# Reshaping an antibody interface against the iron-only hydrogenase system regulator

This site on the iron-only hydrogenase system regulator poses a mixed chemical problem. Largely nonpolar strands lie beside a helical stretch where acidic and basic side chains sit close together. A binder, here an antibody Fv, has to accommodate both surfaces.

Target sequence: MKKVAVISAILEEPKECQFKFNEVVSGFKGIIKGRMGIPCEEEGVSIVCIAVVGEMDTINSLTGKLGNIPHVSVKTSISKKEV

Starting Fv: VH: EVQLVESGGGLVQPGGSLRLSCAASGFTFSFYYMNWVRQAPGKGLEWVGEINRFFNFVTTHYAESVKGRFTISRDDSKNSLYLQMNSLKTEDTAVYYCARLMPMEGGGGRSAVALDPWGQGTTVTVSS VL: DIVMTQTPLSLSVTPGQPASISCKSSQSFLKKYRKNYLNWVLQKPGQSPQRLIYEVSKRFSGVPDRFSGSGSGTDFTLKISRVEAEDVGVYYCMQLLKRSTFGQGTKLEIK

Backbone model:
């Protein structure tokens, strides 16, 4: 049962956490439908949105792994619509 | 093996232009901040600038001494870093190194950072 | 920009003797995780710079344990407990926090 979700993240120390963030995301390529990053230079953060379609357990695993990275704040919004 | 190899150095007149290249291998190039660092003859190391790719956006920062004259770019499909140098001055004479910003395991599960590896350097000489 | 100031700028050491290099920053690294950006780099004669110490005190793999880093705030130190011939070169402290900067370098020579 596949779900549609948006994962939003803020990288509060991009130089420190960007590599690990990219590494984690690369392990979930099969569910990634699109992604957008905005570097907020003056604020010293990077903002990320990732559109995903996949099994709930896979989406939760991605969310959990990203949330475990120090200086990464993550929220996942899951659509009630099944696909 | 992780490697960085600079090229494109040479002799150029003041006011001229030159483009340096840095070929990367052995790592996922698109994941990393990349840097240019230079060293004038008999002098210390001077940071020139950095470039980072964040998904579809590329950000750059430059030392004040080169801002407006130098442009850092990258082509992630070719694992290549570039330095376009315009309006060259004699004080731009230096060996130019590329270097990767490497995340290191730090305290508390966090990453520290370092420049690793460094390339072998390419020499730019600006003189009449 | 954060100014990194090294002393001494030159050091001549008898083999087997200790060496100590000071690095002072114009801004404090006491704020949360700023020390993650404090490094030491060695450039041997005729070579590219090479990594030595990261996060103030952590040695890169392959760096002998006679090298040690310490410090906090604005004051940082690199020590070599017993200088060897292969330690000759220029040592730089550097910060990678924002608009990276290097100290002036400390040239280490053998007497």
């Amino acid at each position: 049962m596949k779900k549609v979700a948006v994962i939003s993240a803020i990288l509060e120390e991009p130089k420190e956490c960007q590599f690990k963030f990219n590494e984690v995301v690369s392990g979930f390529k099969g569910i990634i439908k699109g992604r957008m990053g905005i570097p907020c230079e003056e604020e010293g953060v990077s903002i990320v949105c990732i559109a995903v379609v996949g099994e709930m357990d896979t989406i939760n695993s991605l969310t959990g792994k990203l949330g475990n990275i120090p200086h990464v704040s993550v929220k996942t919004s899951i659509s009630k619509k099944e696909v | 093996e992780v490697q960085l190899v600079e090229s494109g150095g040479g002799l150029v007149q003041p006011g001229g232009s030159l483009r340096l290249s840095c070929a990367a291998s052995g790592f996922t190039f698109s994941f990393y901040y990349m840097n240019w660092v230079r060293q004038a003859p008999g002098k210390g190391l001077e940071w020139v600038g950095e470039i980072n790719r964040f998904f579809n956006f590329v950000t750059t920062h430059y030392a004040e001494s080169v801002k407006g004259r130098f442009t850092i770019s990258r082509d992630d499909s070719k694992n290549s870093l570039y330095l376009q140098m315009n309006s060259l001055k004699t004080e731009d004479t230096a060996v130019y190194y590329c270097a990767r910003l490497m995340p290191m395991e730090g305290g508390g599960g966090r990453s520290a950072v370092a420049l690793d590896p460094w390339g072998q350097g390419t020499t730019v000489t600006v003189s009449s | 920009d954060i100014v990194m100031t090294q002393t001494p700028l030159s050091l001549s050491v008898t083999p087997g003797q200790p060496a100590s290099i000071s690095c002072k920053s114009s801004q404090s690294f006491l704020k949360k995780y700023r020390k993650n950006y404090l490094n030491w780099v060695l450039q041997k004669p005729g070579q590219s710079p090479q990594r030595l110490i990261y996060e103030v005190s952590k040695r890169f793999s392959g760096v002998p344990d006679r090298f040690s880093g310490s410090g906090s705030g604005t004051d940082f130190t690199l020590k070599i407990s017993r200088v060897e011939a292969e330690d000759v070169g220029v040592y730089y402290c550097m910060q990678l926090l924002k608009r990276s900067t290097f100290g002036q370098g400390t040239k280490l020579e053998i007497k």

Residues are numbered sequentially along each chain, and antibody positions are labelled heavy or light. All structures and binding effects described here come from prediction rather than measurement. Each round modifies the running best, initially the starting Fv.

## Round 1: heavy Y33->E + F54->H + L101->F + S111->G

Together these replacements bring a large predicted loss. Beforehand, heavy F54 lies against target strand residues including L11, I38 and V48, heavy Y33 and L101 meet target K15, and heavy S111 meets target E16. The variant cannot be placed reliably. Polar histidine may suit the strands poorly, but no replacement is isolated.

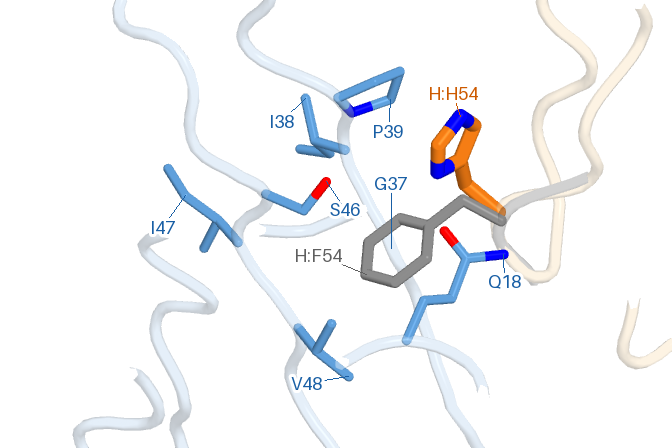
Heavy F54->H near target Q18, I38 and V48, with the old side chain gray, the new one orange and target residues blue. Throughout, dashed lines are the polar contacts of just the one model drawn; the text counts only contacts that most of the models share.

## Round 2: heavy R110->T + light S100->K

This pair is predicted to be strongly deleterious. Heavy R110, in CDR-H3, originally touches target E16 and hydrogen-bonds to target H71, while light S100 has no lasting contact. Threonine may be too short to do arginine's job, though the new pose is too uncertain to tell.

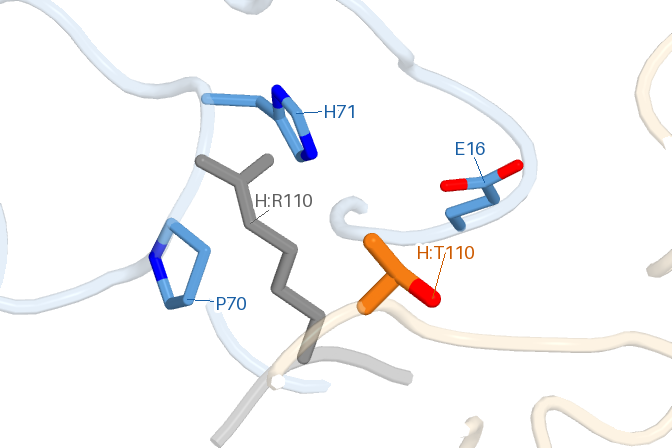
Heavy R110->T beside target E16, P70 and H71.

## Round 3: heavy F54->Y + F55->L

Replacing both CDR-H2 residues gives a large predicted loss. The phenylalanines cover the strands, with heavy F55 against target R35, M36, G37 and V48. No dependable pose emerges afterward. Burying a hydroxyl at heavy 54 or losing the ring at heavy 55 could be responsible.

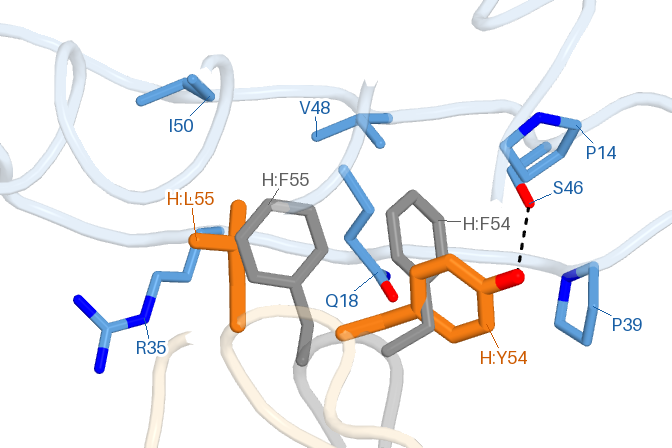
Heavy F54->Y + F55->L among target Q18, R35, P39 and V48.

## Round 4: heavy Y33->H + F55->D

The predicted loss is again large. Heavy Y33 had rested on target K15 and heavy F55 on the strands, and their replacements have no trustworthy placement. Aspartate is costly to remove from water, so it plausibly fits that largely nonpolar surface badly.

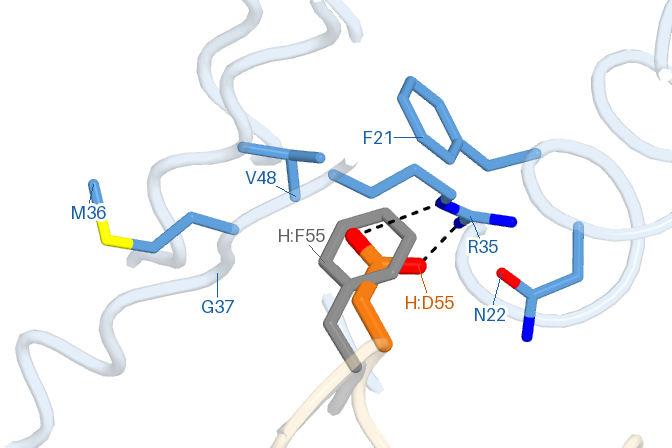
Heavy F55->D near target F21, R35 and V48.

## Round 5: heavy Y33->R

Alone, this CDR-H1 replacement is predicted to be strongly deleterious. Tyrosine offers target K15 an uncharged aromatic surface, whereas arginine would bring a like charge close. Repulsion is only an inference, since the new geometry is unresolved, and losing tyrosine's ring would also fit rounds 1 and 4.

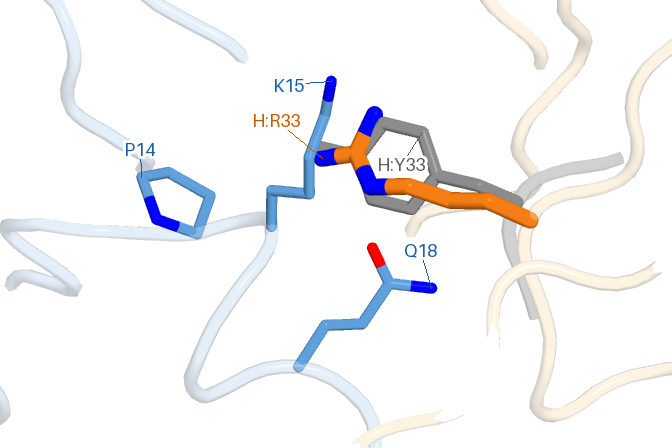
Heavy Y33->R beside target P14, K15 and Q18.

## Round 6: heavy F31->N

Asparagine here produces a predicted loss. Heavy F31, in CDR-H1, leans on target helix residues F19 and N22. A small amide probably cannot reproduce that aromatic packing, although its own contacts are uncertain.

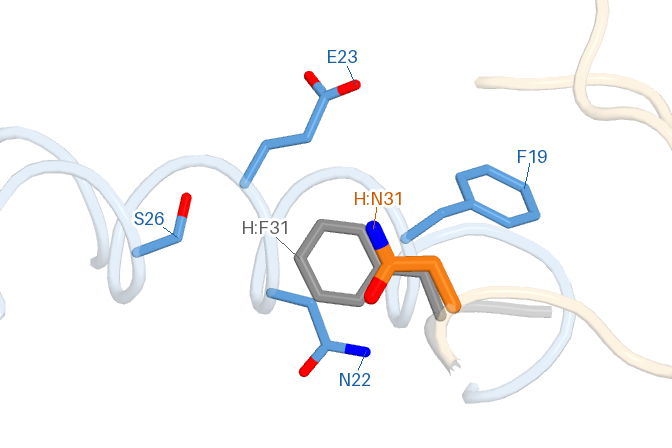
Heavy F31->N near target F19, N22 and E23.

## Round 7: heavy Y32->H + R53->N + S111->L + V113->I

This set is predicted to be roughly neutral and is not kept. Heavy H32 retains target F19, heavy L111 adds a backbone hydrogen bond to target E16, and heavy I113 settles against target K15. Meanwhile, heavy N53 loses the backbone hydrogen bond to target Q18, and light Y37 leaves target K15. These effects may cancel.

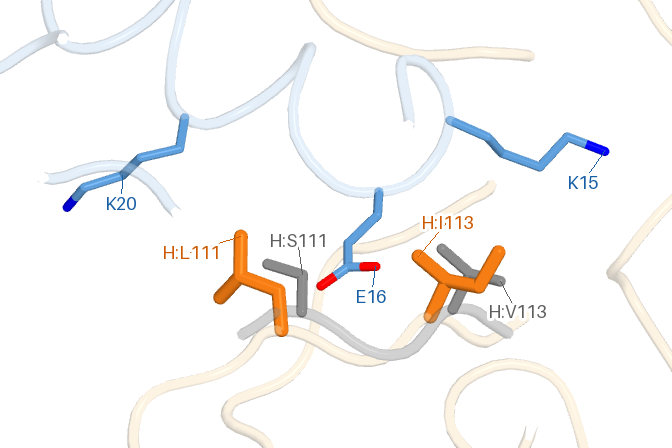
Heavy S111->L + V113->I with target K15, E16 and K20.

## Round 8: heavy E50->W + F55->Y + S111->H + light L96->E

The combination is predicted to be deleterious. Tryptophan cannot preserve heavy E50's salt bridge to target K15, which is one plausible cost. However, the other replacements also alter residues touching the target, and without a credible pose their effects cannot be separated.

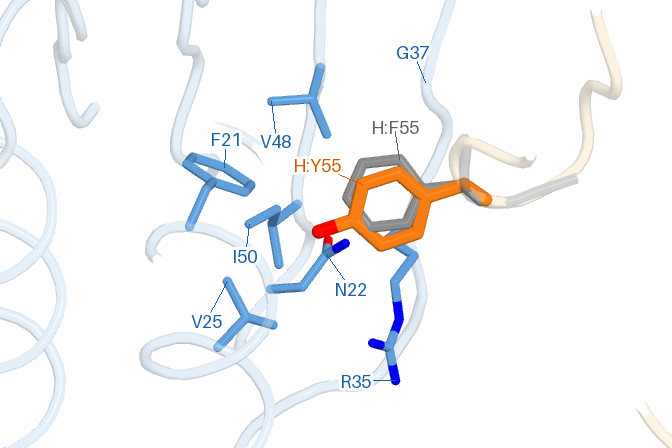
Heavy F55->Y near target F21, R35 and V48.

## Round 9: heavy F55->E + T59->Y

A predicted loss follows, leaving the starting Fv as the running best. Heavy T59 originally meets target P39 and E41, and heavy F55 covers the strands. The new contacts are unclear, but both a charge at heavy 55 and extra bulk at heavy 59 could interfere.

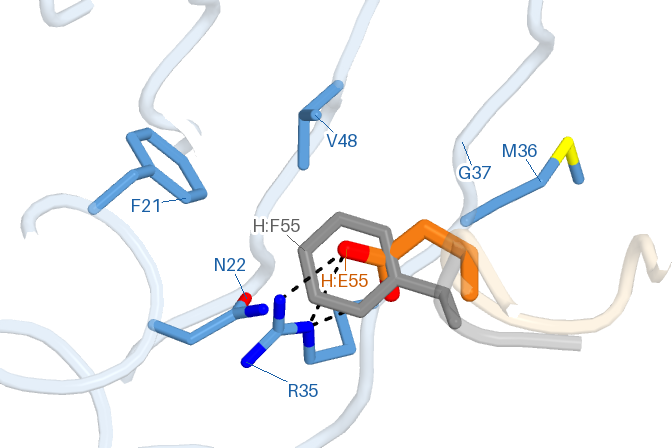
Heavy F55->E beside target R35, M36 and V48.

## Round 10: heavy P103->S + S111->L + light K31->R + Y37->R

These replacements yield a predicted gain, and all enter the running best. In CDR-L1, light Y37 had hydrogen-bonded to target E13. Light R37 now forms salt bridges with target E13 and E16, which may outweigh its closeness to the positive target K15.

In CDR-H3, heavy S103 trades proline's packing on target F19 for a hydrogen bond to the target E16 backbone. Heavy L111 reaches beyond target E16 to C17 and P70, while light R31 makes no persistent contact. Heavy R110 stops packing against target H71, and light L96 loses its backbone bond to target K15. Credit belongs to the whole set.

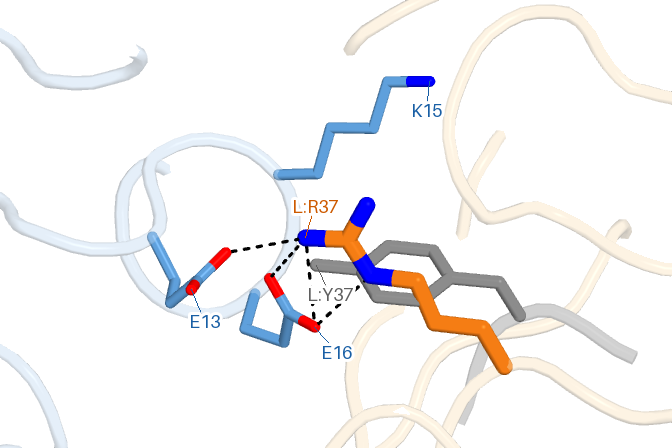
Light Y37->R with target E13, K15 and E16.

## Round 11: heavy F55->Y

Tyrosine is predicted to be beneficial and is carried forward. It covers target R35, M36, G37 and V48 just as phenylalanine does, so the contacts do not explain the gain. The same replacement appeared in round 8, a reminder that a losing combination says little about each member.

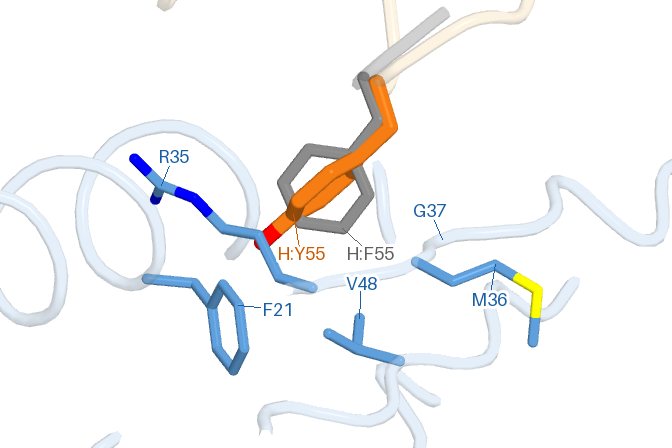
Heavy F55->Y against target R35, M36, G37 and V48.

## Round 12: heavy V58->I + light L97->G

A predicted gain brings this pair into the running best. Heavy 58, in CDR-H2, has no stable target contact before or after. Light 97, in CDR-L3, keeps its backbone hydrogen bond to target K15. Glycine might ease the loop's geometry, but the contacts reveal no cause.

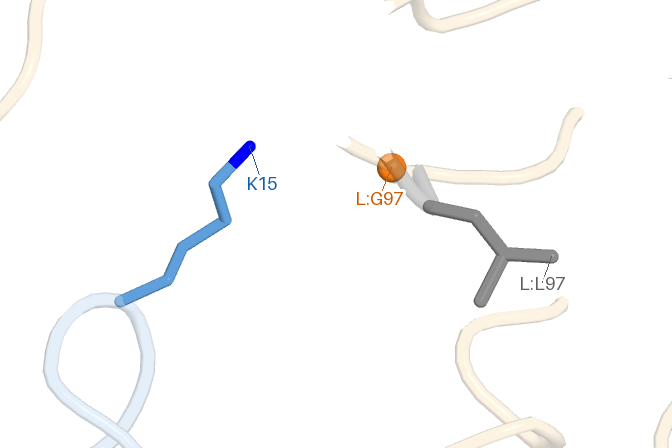
Light L97->G beside target K15.

## Round 13: heavy N56->G

The replacement is predicted to be neutral, so the running best stands. Neither residue consistently engages the target from this CDR-H2 position, which may explain the tolerance.

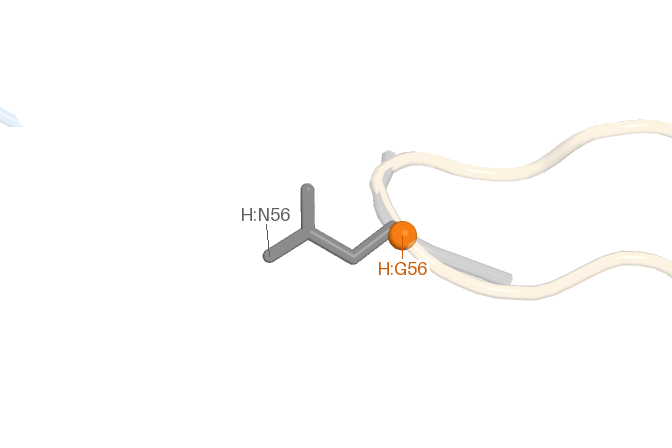
Heavy N56->G, with no target residue near enough to draw.

## Round 14: heavy M104->L

Leucine makes essentially no predicted difference and is not retained. It exchanges one nonpolar side chain for another at a CDR-H3 position without sustained target contact.

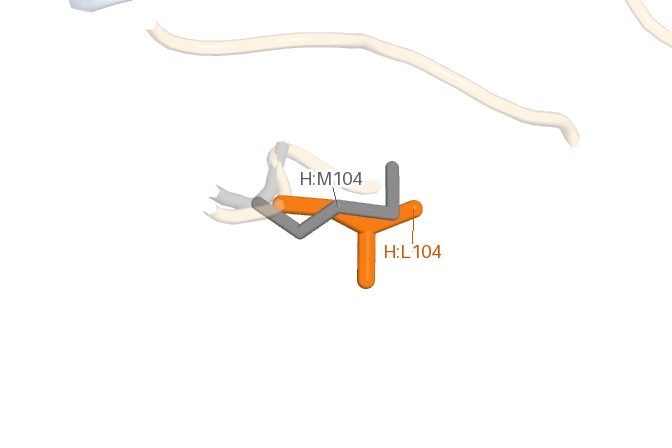
Heavy M104->L, with no target residue within drawing range.

## Round 15: heavy N52->I + G109->A

This pair causes a large predicted loss. Heavy I52, in CDR-H2, still touches target Q18 but cannot supply asparagine's hydrogen bond. Heavy Y33 also loses target Q18, and heavy T59 loses target P39. Heavy A109 only grazes target P70 and H71. The missing hydrogen bond is a likely cost, though alanine could also constrain CDR-H3.

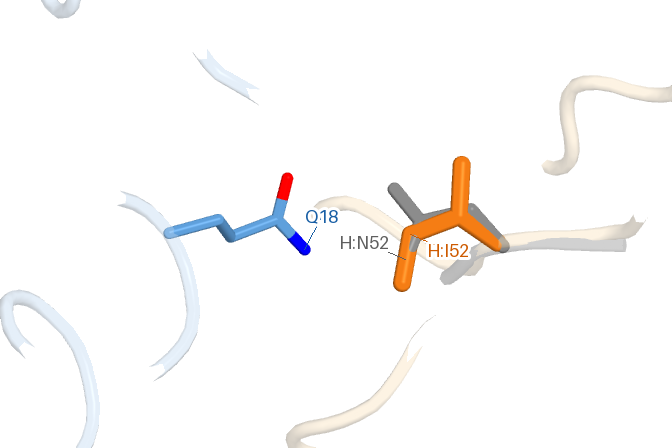
Heavy N52->I beside target Q18.

## Round 16: heavy R53->Y + Y55->F + light R37->Y + G97->L

This set, mostly reversions, is predicted to be strongly deleterious. Light 37 gives up its salt bridges to target E13 and E16, and light R34 loses its own to E13. Heavy 53 loses its backbone hydrogen bond to target Q18. Heavy F55 additionally reaches target F21 and I50, but the added contacts apparently cannot offset those lost.

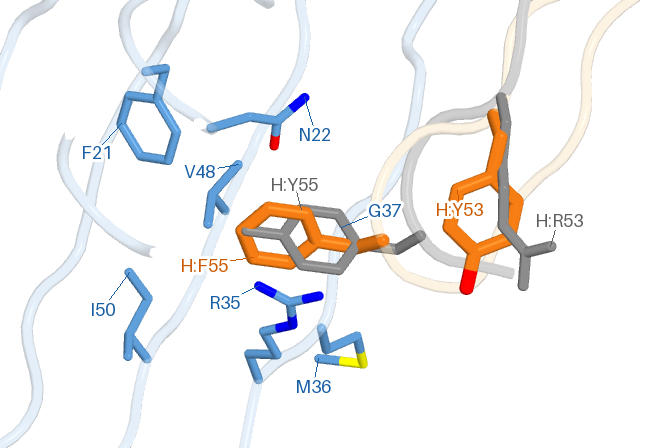
Heavy Y55->F + R53->Y with target F21, R35, V48 and I50.

## Round 17: heavy Y55->W + light R34->Y

The result is a predicted loss, and neither replacement is kept. Heavy W55 extends to target F21, V25 and I50 and hydrogen-bonds to target N22, yet neighbouring heavy F54 loses target I38 and P39. Light Y34, in CDR-L1, forfeits arginine's salt bridge to target E13. Either crowding or the lost charge could outweigh the larger footprint.

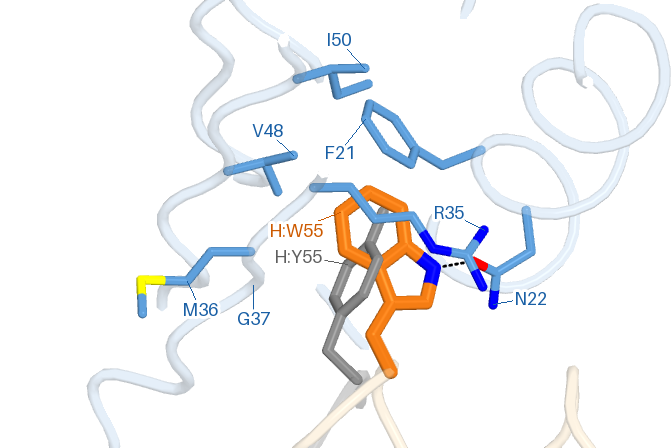
Heavy Y55->W among target F21, N22, V48 and I50.

## The resulting design

The overall best comes from round 12 and represents a large predicted gain over the start, with a confidently modelled interface. It carries heavy F55->Y + V58->I + P103->S + S111->L and light K31->R + Y37->R + L97->G.

Final Fv: VH: EVQLVESGGGLVQPGGSLRLSCAASGFTFSFYYMNWVRQAPGKGLEWVGEINRFYNFITTHYAESVKGRFTISRDDSKNSLYLQMNSLKTEDTAVYYCARLMSMEGGGGRLAVALDPWGQGTTVTVSS VL: DIVMTQTPLSLSVTPGQPASISCKSSQSFLRKYRKNRLNWVLQKPGQSPQRLIYEVSKRFSGVPDRFSGSGSGTDFTLKISRVEAEDVGVYYCMQLGKRSTFGQGTKLEIK

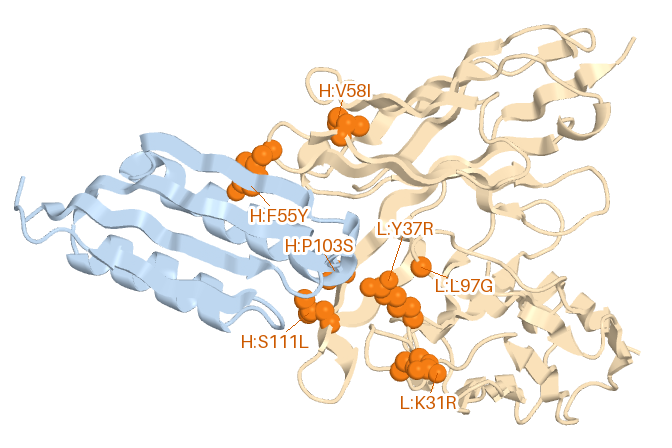
The final complex, with the target pale blue, the antibody pale orange and side chains that differ from the start as orange spheres.

## What this target wants from a binder

The predictions favor aromatic side chains over the target strands: phenylalanine at heavy 54 and tyrosine at heavy 55, the only gain traced to a single replacement. Along the helix, they favor keeping heavy F31 against target F19 and heavy Y33 against target K15.

Polar target residues appear to need matched partners, though this evidence comes from combined replacements. Arginines at light 34 and 37 serve the acidic patch of target E13 and E16, acidic heavy E50 pairs with target K15, and heavy N52 and R53 hydrogen-bond to target Q18. Small, polar heavy S103 and nonpolar heavy L111 complete the fit around target E16.

The predictions argue against arginine at heavy 33 and asparagine at heavy 31. More tentatively, they discourage acids at heavy 55, a nonpolar residue at heavy 52, and extra packing obtained at the expense of salt bridges.